# Reshaping a minibinder against a BLUF domain-containing protein

The target was a BLUF domain-containing protein from Stenotrophomonas. Its binding site spanned several strands and their neighboring loops and helices, combining hydrophobic side chains, exposed backbone and a few charges.

Target sequence: MPVLAMAFLSTAVQPWNPSHLDALVDEAAAFNREVGVTGVLLFDGIHFLQYLEGPAAGLDVAFARVQRSPHHMGPQELGRGRPGGRLVPDWPMRWLLADPTQLRRVVNADWSDDATADGGRPSAGEAIGLLQAYLKPFVSPPNRT

Starting minibinder, 63 residues: MKTLKELAEEMKEAAEKKDYEKIFELQIELIKLVRDNSEELKREVFDVMFPFQPVFFEAEKQL

Backbone model:
């Protein structure tokens, strides 16, 4: 099945501790497994950037769930893209601390590559490329054979 | 490389001075500490960042 991706930005309206994030992520992970979605939640001290990937129907249901959640304010969809493969295939959801400069770059990046891009070739866009580069050390374990 | 305790003390001083450029730099250094060492540090770094979340918010508005 084709893998689609989306990201959205929201703001922490109250201080969060790690246990609150653990509980939030565990709930999201359980839901995401049911709909074939994997993803990551990035937190820079102020903002949450959530990246989701999977089949289109799964993403739509997962995003609707996030929009109804009372745990964060005003999620804004940044865009959708085709990453060509999963960036975090082993993570139904996981939280990480993220560099605010990197989050700003993703927020300002282009999700759709080019309106004139041809054919059935997936286009990851600038934003997905930035996320992939940032996530690589966390998803590529050091003991590779 | 600065320790987590050293970064926390610098952050407190920068917040008192309203040195928003320094606050932003220290926020980045705190997060890099997690990336450079192990995911195990993310809870400790988060605990340091927790009391400064309003300060980070204020710094973002200024920069």
């Amino acid at each position: 099945m084709p893998v689609l991706a989306m990201a959205f930005l929201s703001t922490a309206v109250q201080p969060w501790n790690p246990s609150h994030l653990d509980a939030l992520v565990d709930e999201a992970a359980a839901f995401n497994r049911e709909v074939g979605v994997t993803g990551v939640l990035l937190f820079d001290g102020i903002h949450f950037l959530q990246y989701l990937e999977g089949p289109a129907a799964g993403l739509d249901v997962a995003f609707a769930r996030v929009q109804r959640s009372p745990h964060h304010m005003g999620p804004q969809e940044l865009g959708r893209g085709r990453p060509g493969g999963r960036l975090v295939p082993d993570w139904p959801m996981r939280w990480l601390l993220a560099d605010p400069t990197q989050l700003r770059r993703v927020v300002n990046a282009d999700w759709s590559d080019d309106a004139t891009a041809d054919g059935g070739r997936p286009s990851a866009g600038e934003a997905i490329g930035l996320l992939q580069a940032y996530l690589k050390p966390f998803v590529s374990p050091p003991n590779r054979t | 490389m600065k320790t987590l305790k050293e970064l926390a003390e610098e952050m407190k001083e920068a917040a008192e001075k309203k040195d928003y450029e320094k606050i932003f730099e220290l926020q980045i250094e705190l997060i890099k500490l997690v990336r450079d060492n192990s995911e195990e540090l993310k809870r400790e770094v988060f605990d340091v960042m927790f009391p400064f979340q309003p300060v980070f918010f204020e710094a973002e508005k200024q920069l």

The binder initially laid helix 2 against target Asp44, Leu97 through Pro100, Tyr134 and Phe138. Helix 3 ran from target Arg94 across Trp95, Phe43 and Trp16 to Ile46. All structures and binding effects here were computed, not measured, and may be mistaken. Each swap was made in the binder, and each variant was compared with the parent sequence, the best design at that point.

## Gln53→Phe

The binder bearing Gln53→Phe was predicted to underperform the parent sequence. Gln53, in helix 3, had rested against target Pro15 and Phe43, whereas the variant could not be placed reliably. A rigid ring may have been too bulky there.

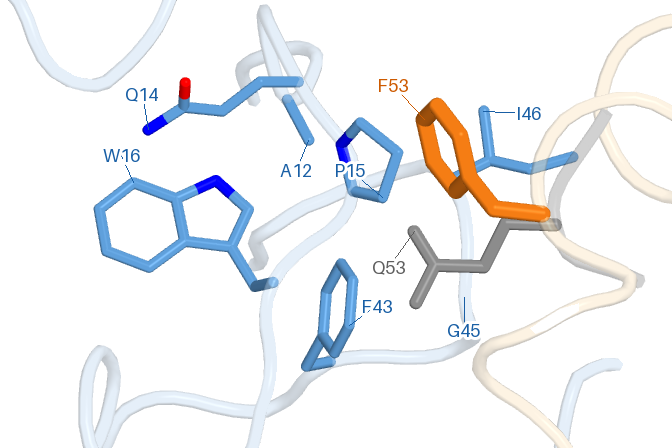
Gln53→Phe, with the old side chain in gray, the new one in orange, and target residues including Pro15, Trp16 and Phe43 in blue. Dashes in these pictures mark polar contacts in a single prediction; the discussion ignores those that don't recur across predictions.

## Arg35→His

The predicted effect of Arg35→His was to strengthen binding. Arg35, in helix 2, had leaned on target Tyr134 and Phe138, while histidine made no lasting contact. However, binder Asn37 gained hydrogen bonds to target Arg94 and the Phe138 backbone, and binder Lys42 reached target Leu96. Removing the long arginine perhaps let its neighbors settle closer. His35 was carried forward.

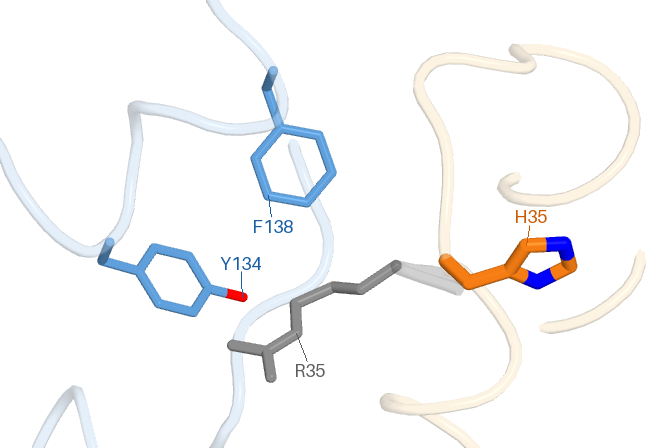
Arg35→His beside target Tyr134 and Phe138.

## Gln27→Leu + Asp36→Tyr

In the models, the Gln27→Leu + Asp36→Tyr variant seemed to bind far less strongly than the parent sequence. Within helix 2, Gln27 had hydrogen-bonded to the backbone of target Asp44 and touched Pro100, while Asp36 only grazed target Phe138. No dependable arrangement emerged for the variant. Leucine's side chain cannot form that hydrogen bond, but either swap could have been responsible.

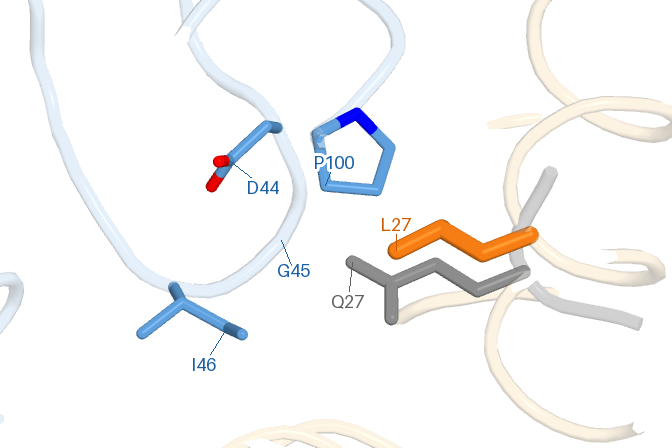
Gln27→Leu near target Asp44, Gly45, Ile46 and Pro100.

## Phe50→Tyr

The binder bearing Phe50→Tyr performed about like the parent sequence in the predictions. Either ring at this helix 3 position met target Pro15, Trp16 and Asn17, although binder Phe56 lost touch with target Gly45. The added hydroxyl apparently offered little, and Phe50 stayed.

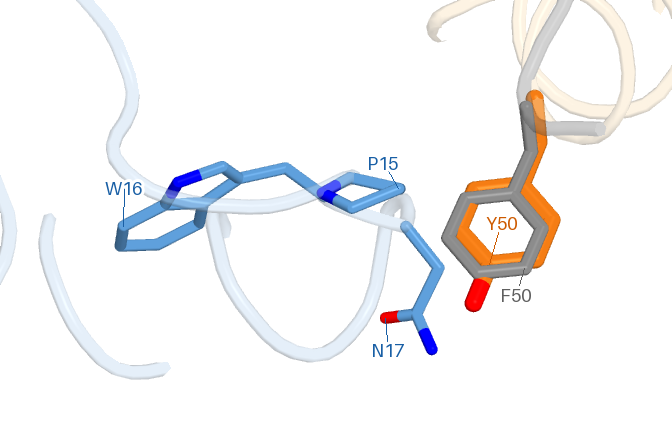
Phe50→Tyr beside target Pro15, Trp16 and Asn17.

## Asn37→Trp

What Asn37→Trp did to predicted binding was weaken it. Tryptophan in this binder loop still touched target Phe138, but gave up asparagine's hydrogen bonds to that residue's backbone and to target Arg94. Extra nonpolar surface probably could not repay their loss.

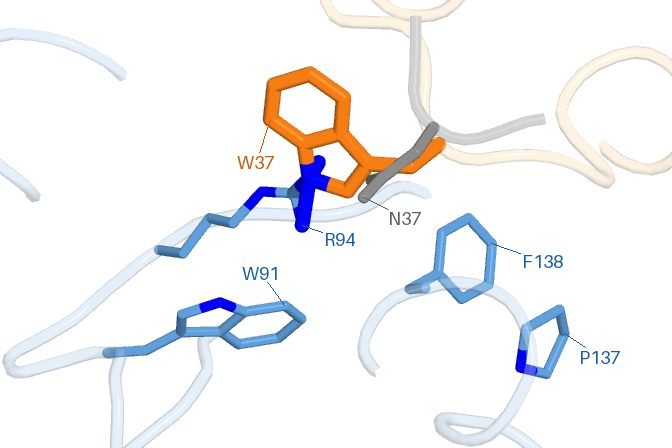
Asn37→Trp among target Trp91, Arg94, Pro137 and Phe138.

## Gln53→Phe in the His35 background

With His35 present, the Gln53→Phe variant was modelled as binding far less strongly than the parent sequence. Here Gln53 had hydrogen-bonded to the backbone of target Trp16 as well as touching Pro15 and Phe43. Phenylalanine again left the binder's placement uncertain, suggesting that a slender polar side chain suited this spot.

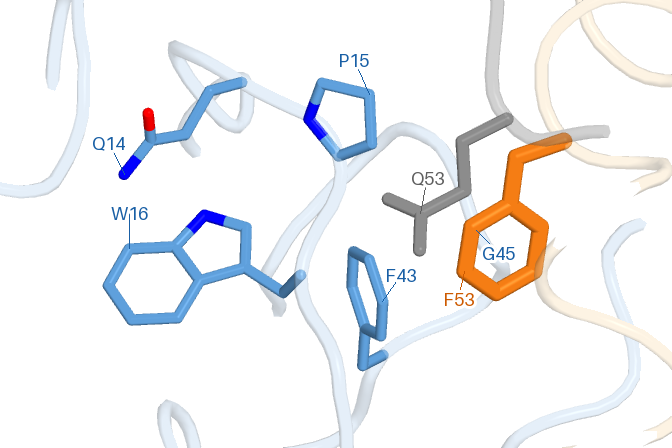
Gln53→Phe near target Gln14, Pro15, Trp16 and Phe43.

## Asp36→Gln

The binder bearing Asp36→Gln fell far short of the parent sequence in predicted binding. Asp36 had merely brushed target Phe138, yet the variant yielded no trustworthy complex. The contacts did not explain this. Since the earlier tyrosine also removed the aspartate, its charge or its influence on the end of helix 2 may have mattered.

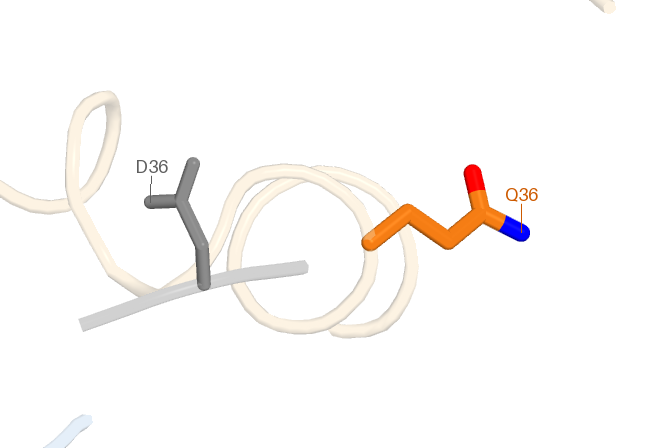
Asp36→Gln laid onto the parent's pose, with no target residue close enough to draw.

## Lys42→Phe

The computed effect of Lys42→Phe was to weaken binding greatly. Despite lying near the like charge of target Arg94, this helix 3 lysine had hydrogen-bonded to the target's Trp95 backbone and lain along Trp95 and Leu96. Phenylalanine left no convincing binding geometry. Exposed strand backbone likely needed a polar partner, which the ring could not supply.

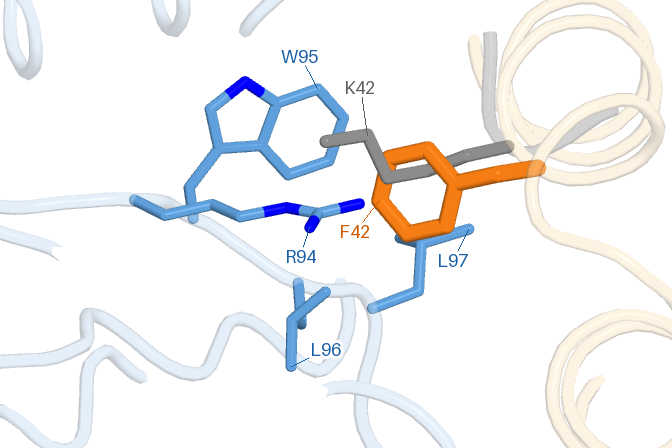
Lys42→Phe alongside target Arg94 through Leu97.

## Lys42→Gln + Phe46→Leu

The Lys42→Gln + Phe46→Leu variant appeared, by computation, to bind more strongly than the parent sequence. Gln42 stayed against target Trp95 and Leu96, hydrogen-bonded to the backbone of Leu97 instead of Trp95, and brought no positive charge near Arg94. One helical turn away, Leu46 retained phenylalanine's contacts with target Trp16, Pro18, Leu21, Phe43 and Trp95, but not Asn17 or Leu97.

Contacts also shifted farther along helix 3, where binder Phe50 traded target Pro15 for Pro18 and binder Phe57 reached target Gln14. Relief of charge repulsion plausibly helped, though this comparison could not divide the credit. Both swaps were carried forward.

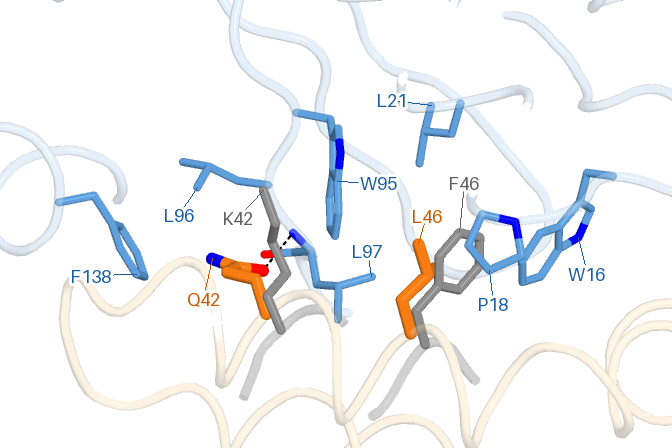
Lys42→Gln + Phe46→Leu with target Trp16, Pro18, Leu21 and Trp95 through Leu97.

## Ile31→Val

The binder bearing Ile31→Val underperformed the parent sequence in the calculations. The shorter helix 2 side chain still met target Leu97, Ala98 and Asp99 but no longer reached Asp44. Binder Gln53 also exchanged its packing against target Pro15 and Trp16 for a hydrogen bond to the Gly45 backbone. Isoleucine's extra carbon presumably helped seat the binder.

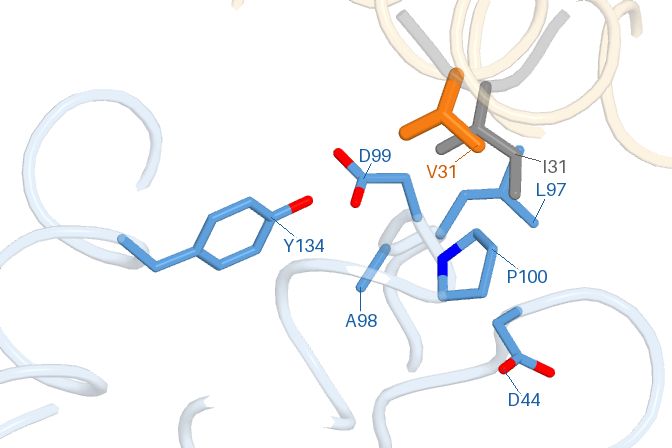
Ile31→Val near target Asp44 and Leu97 through Pro100.

## Met49→Phe

What Met49→Phe did to modelled binding was weaken it sharply. Methionine in helix 3 had touched target Leu97, and phenylalanine added Trp16 and Gly45. Meanwhile, binder Asn37 lost its hydrogen bond to the backbone of target Phe138. The stiffer ring may have gained local contact at the expense of the fit elsewhere.

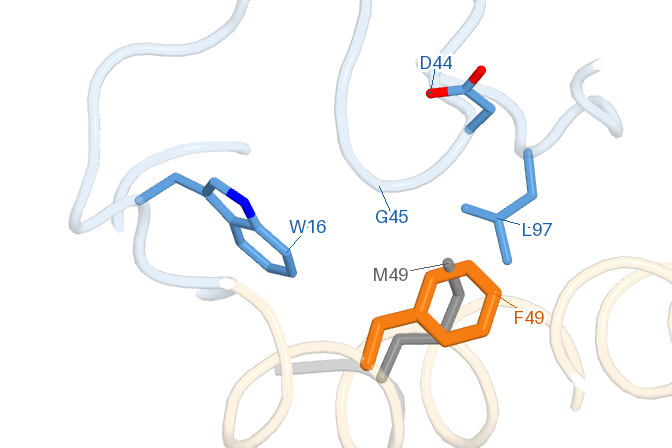
Met49→Phe among target Trp16, Asp44, Gly45 and Leu97.

## Val34→Ile + Leu46→Tyr

The Val34→Ile + Leu46→Tyr variant was expected to bind far less strongly than the parent sequence. In helix 2, Val34 had skimmed target Leu97 and Phe138, whereas isoleucine settled against Leu97. Tyr46 added contacts with target Asn17 and Leu97 and a hydrogen bond to the Trp16 backbone. Yet binder Ile28, Ile31 and Met49 parted from target Asp99, Asp44 and Leu97, respectively. Added bulk at either position might have propped the surfaces apart.

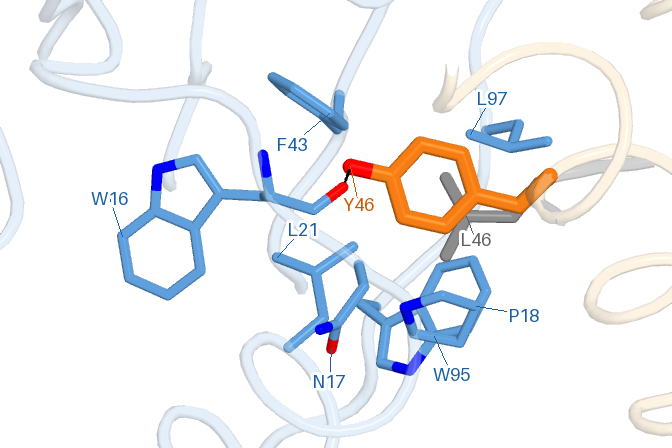
Leu46→Tyr with target Trp16, Pro18, Phe43, Trp95 and Leu97.

## Val34→Tyr

The binder bearing Val34→Tyr trailed the parent sequence by a wide predicted margin. Valine had made only glancing contact with target Leu97 and Phe138, and with tyrosine the binder had no well-defined position. Light contact probably did not mean there was room for a large ring.

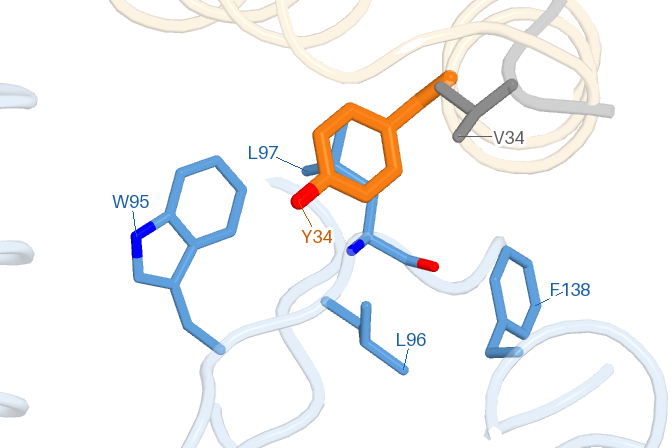
Val34→Tyr laid onto the parent's pose, near target Trp95 through Leu97 and Phe138.

## Phe56→Leu

The effect of Phe56→Leu was to strengthen predicted binding. Both side chains, late in helix 3, rested on target Ile46, so the contacts offered no explanation. Leucine may simply have fitted that branched aliphatic neighbor more comfortably. Leu56 was carried forward.

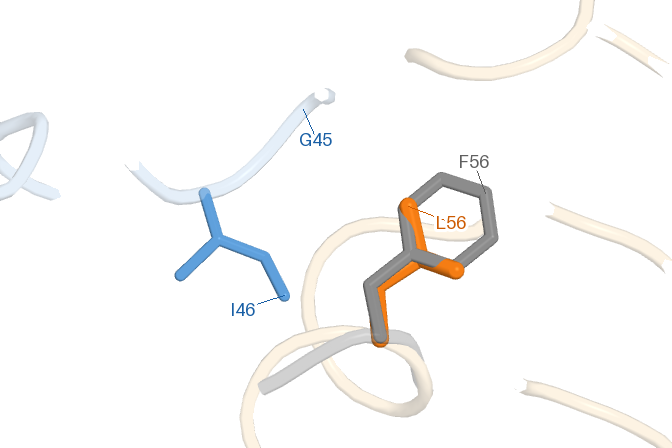
Phe56→Leu beside target Gly45 and Ile46.

## Gln42→Lys

In the predictions, the Gln42→Lys variant seemed to bind less strongly than the parent sequence. Lysine moved the backbone hydrogen bond from target Leu97 back to Trp95 and restored a positive charge near Arg94. New contacts, including those from binder Asn37 to target Leu96 and Leu97, did not compensate. This reversal isolated a benefit of glutamine in this background, plausibly its ability to hydrogen-bond without repulsion.

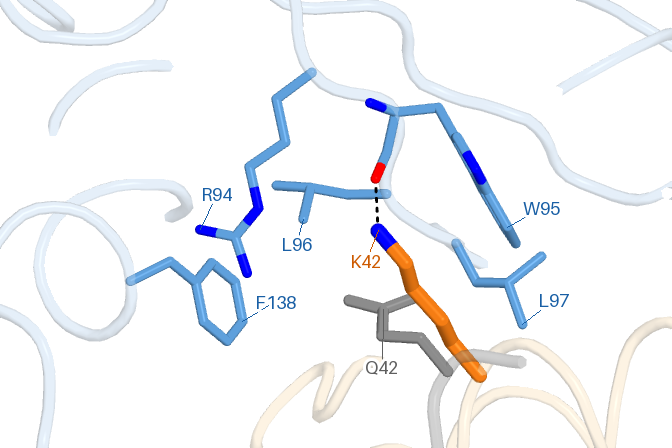
Gln42→Lys alongside target Arg94 through Leu97 and Phe138.

## Tyr20→Phe + Ile31→Val

The binder bearing Tyr20→Phe + Ile31→Val was computed to perform far worse than the parent sequence. Neither ring at position 20, in helix 2, engaged the target consistently, and Val31 again missed target Asp44. Among other shifts, binder Leu46, Phe50 and Phe57 lost target Trp16, Pro18 and Gln14, respectively. Valine probably contributed, given its earlier result, but the role of Tyr20→Phe remained unresolved.

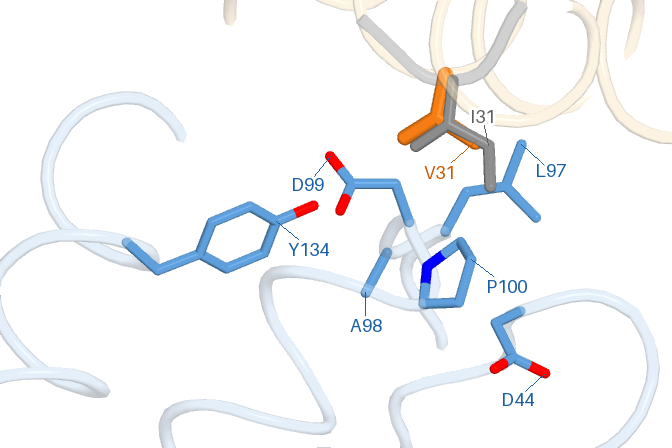
Ile31→Val with target Asp44, Leu97 through Pro100, and Tyr134.

## The resulting design

The best design combined Arg35→His + Lys42→Gln + Phe46→Leu + Phe56→Leu. It was predicted to bind far better than the starting binder, with a confidently modelled interface.

Final sequence: MKTLKELAEEMKEAAEKKDYEKIFELQIELIKLVHDNSEELQREVLDVMFPFQPVLFEAEKQL

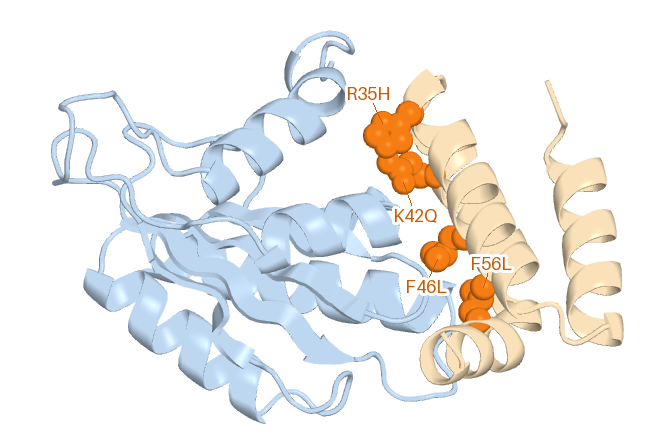
The whole final complex, with the target in pale blue, the binder in pale orange and side chains that differ from the start as orange spheres.

## What this target wanted from a binder

The predictions favored moderately sized hydrophobic side chains: binder Ile31 reaching from target Leu97 to Asp44, Leu46 against target Trp16, Phe43 and Trp95, flexible Met49 on target Leu97, and Leu56 on target Ile46. Leu46's own contribution was never isolated. Binder position 50 accepted either phenylalanine or tyrosine.

They also favored neutral amides facing exposed backbone, with binder Gln27, Gln42 and Gln53 bonding to target Asp44, Leu97 and Trp16, respectively, although Gln27 was never varied alone. Binder Glu39 and Arg43 formed salt bridges with target Arg94 and Asp22, whose importance went untested. Around the end of helix 2, the preferred residues were His35, Asp36 and Asn37.

The models argued against new aromatic rings at binder positions 34, 37, 42, 49 and 53, a positive charge at 42, shortening Ile31 and replacing Asp36. On this surface, fit and backbone hydrogen bonding appeared to matter more than added bulk.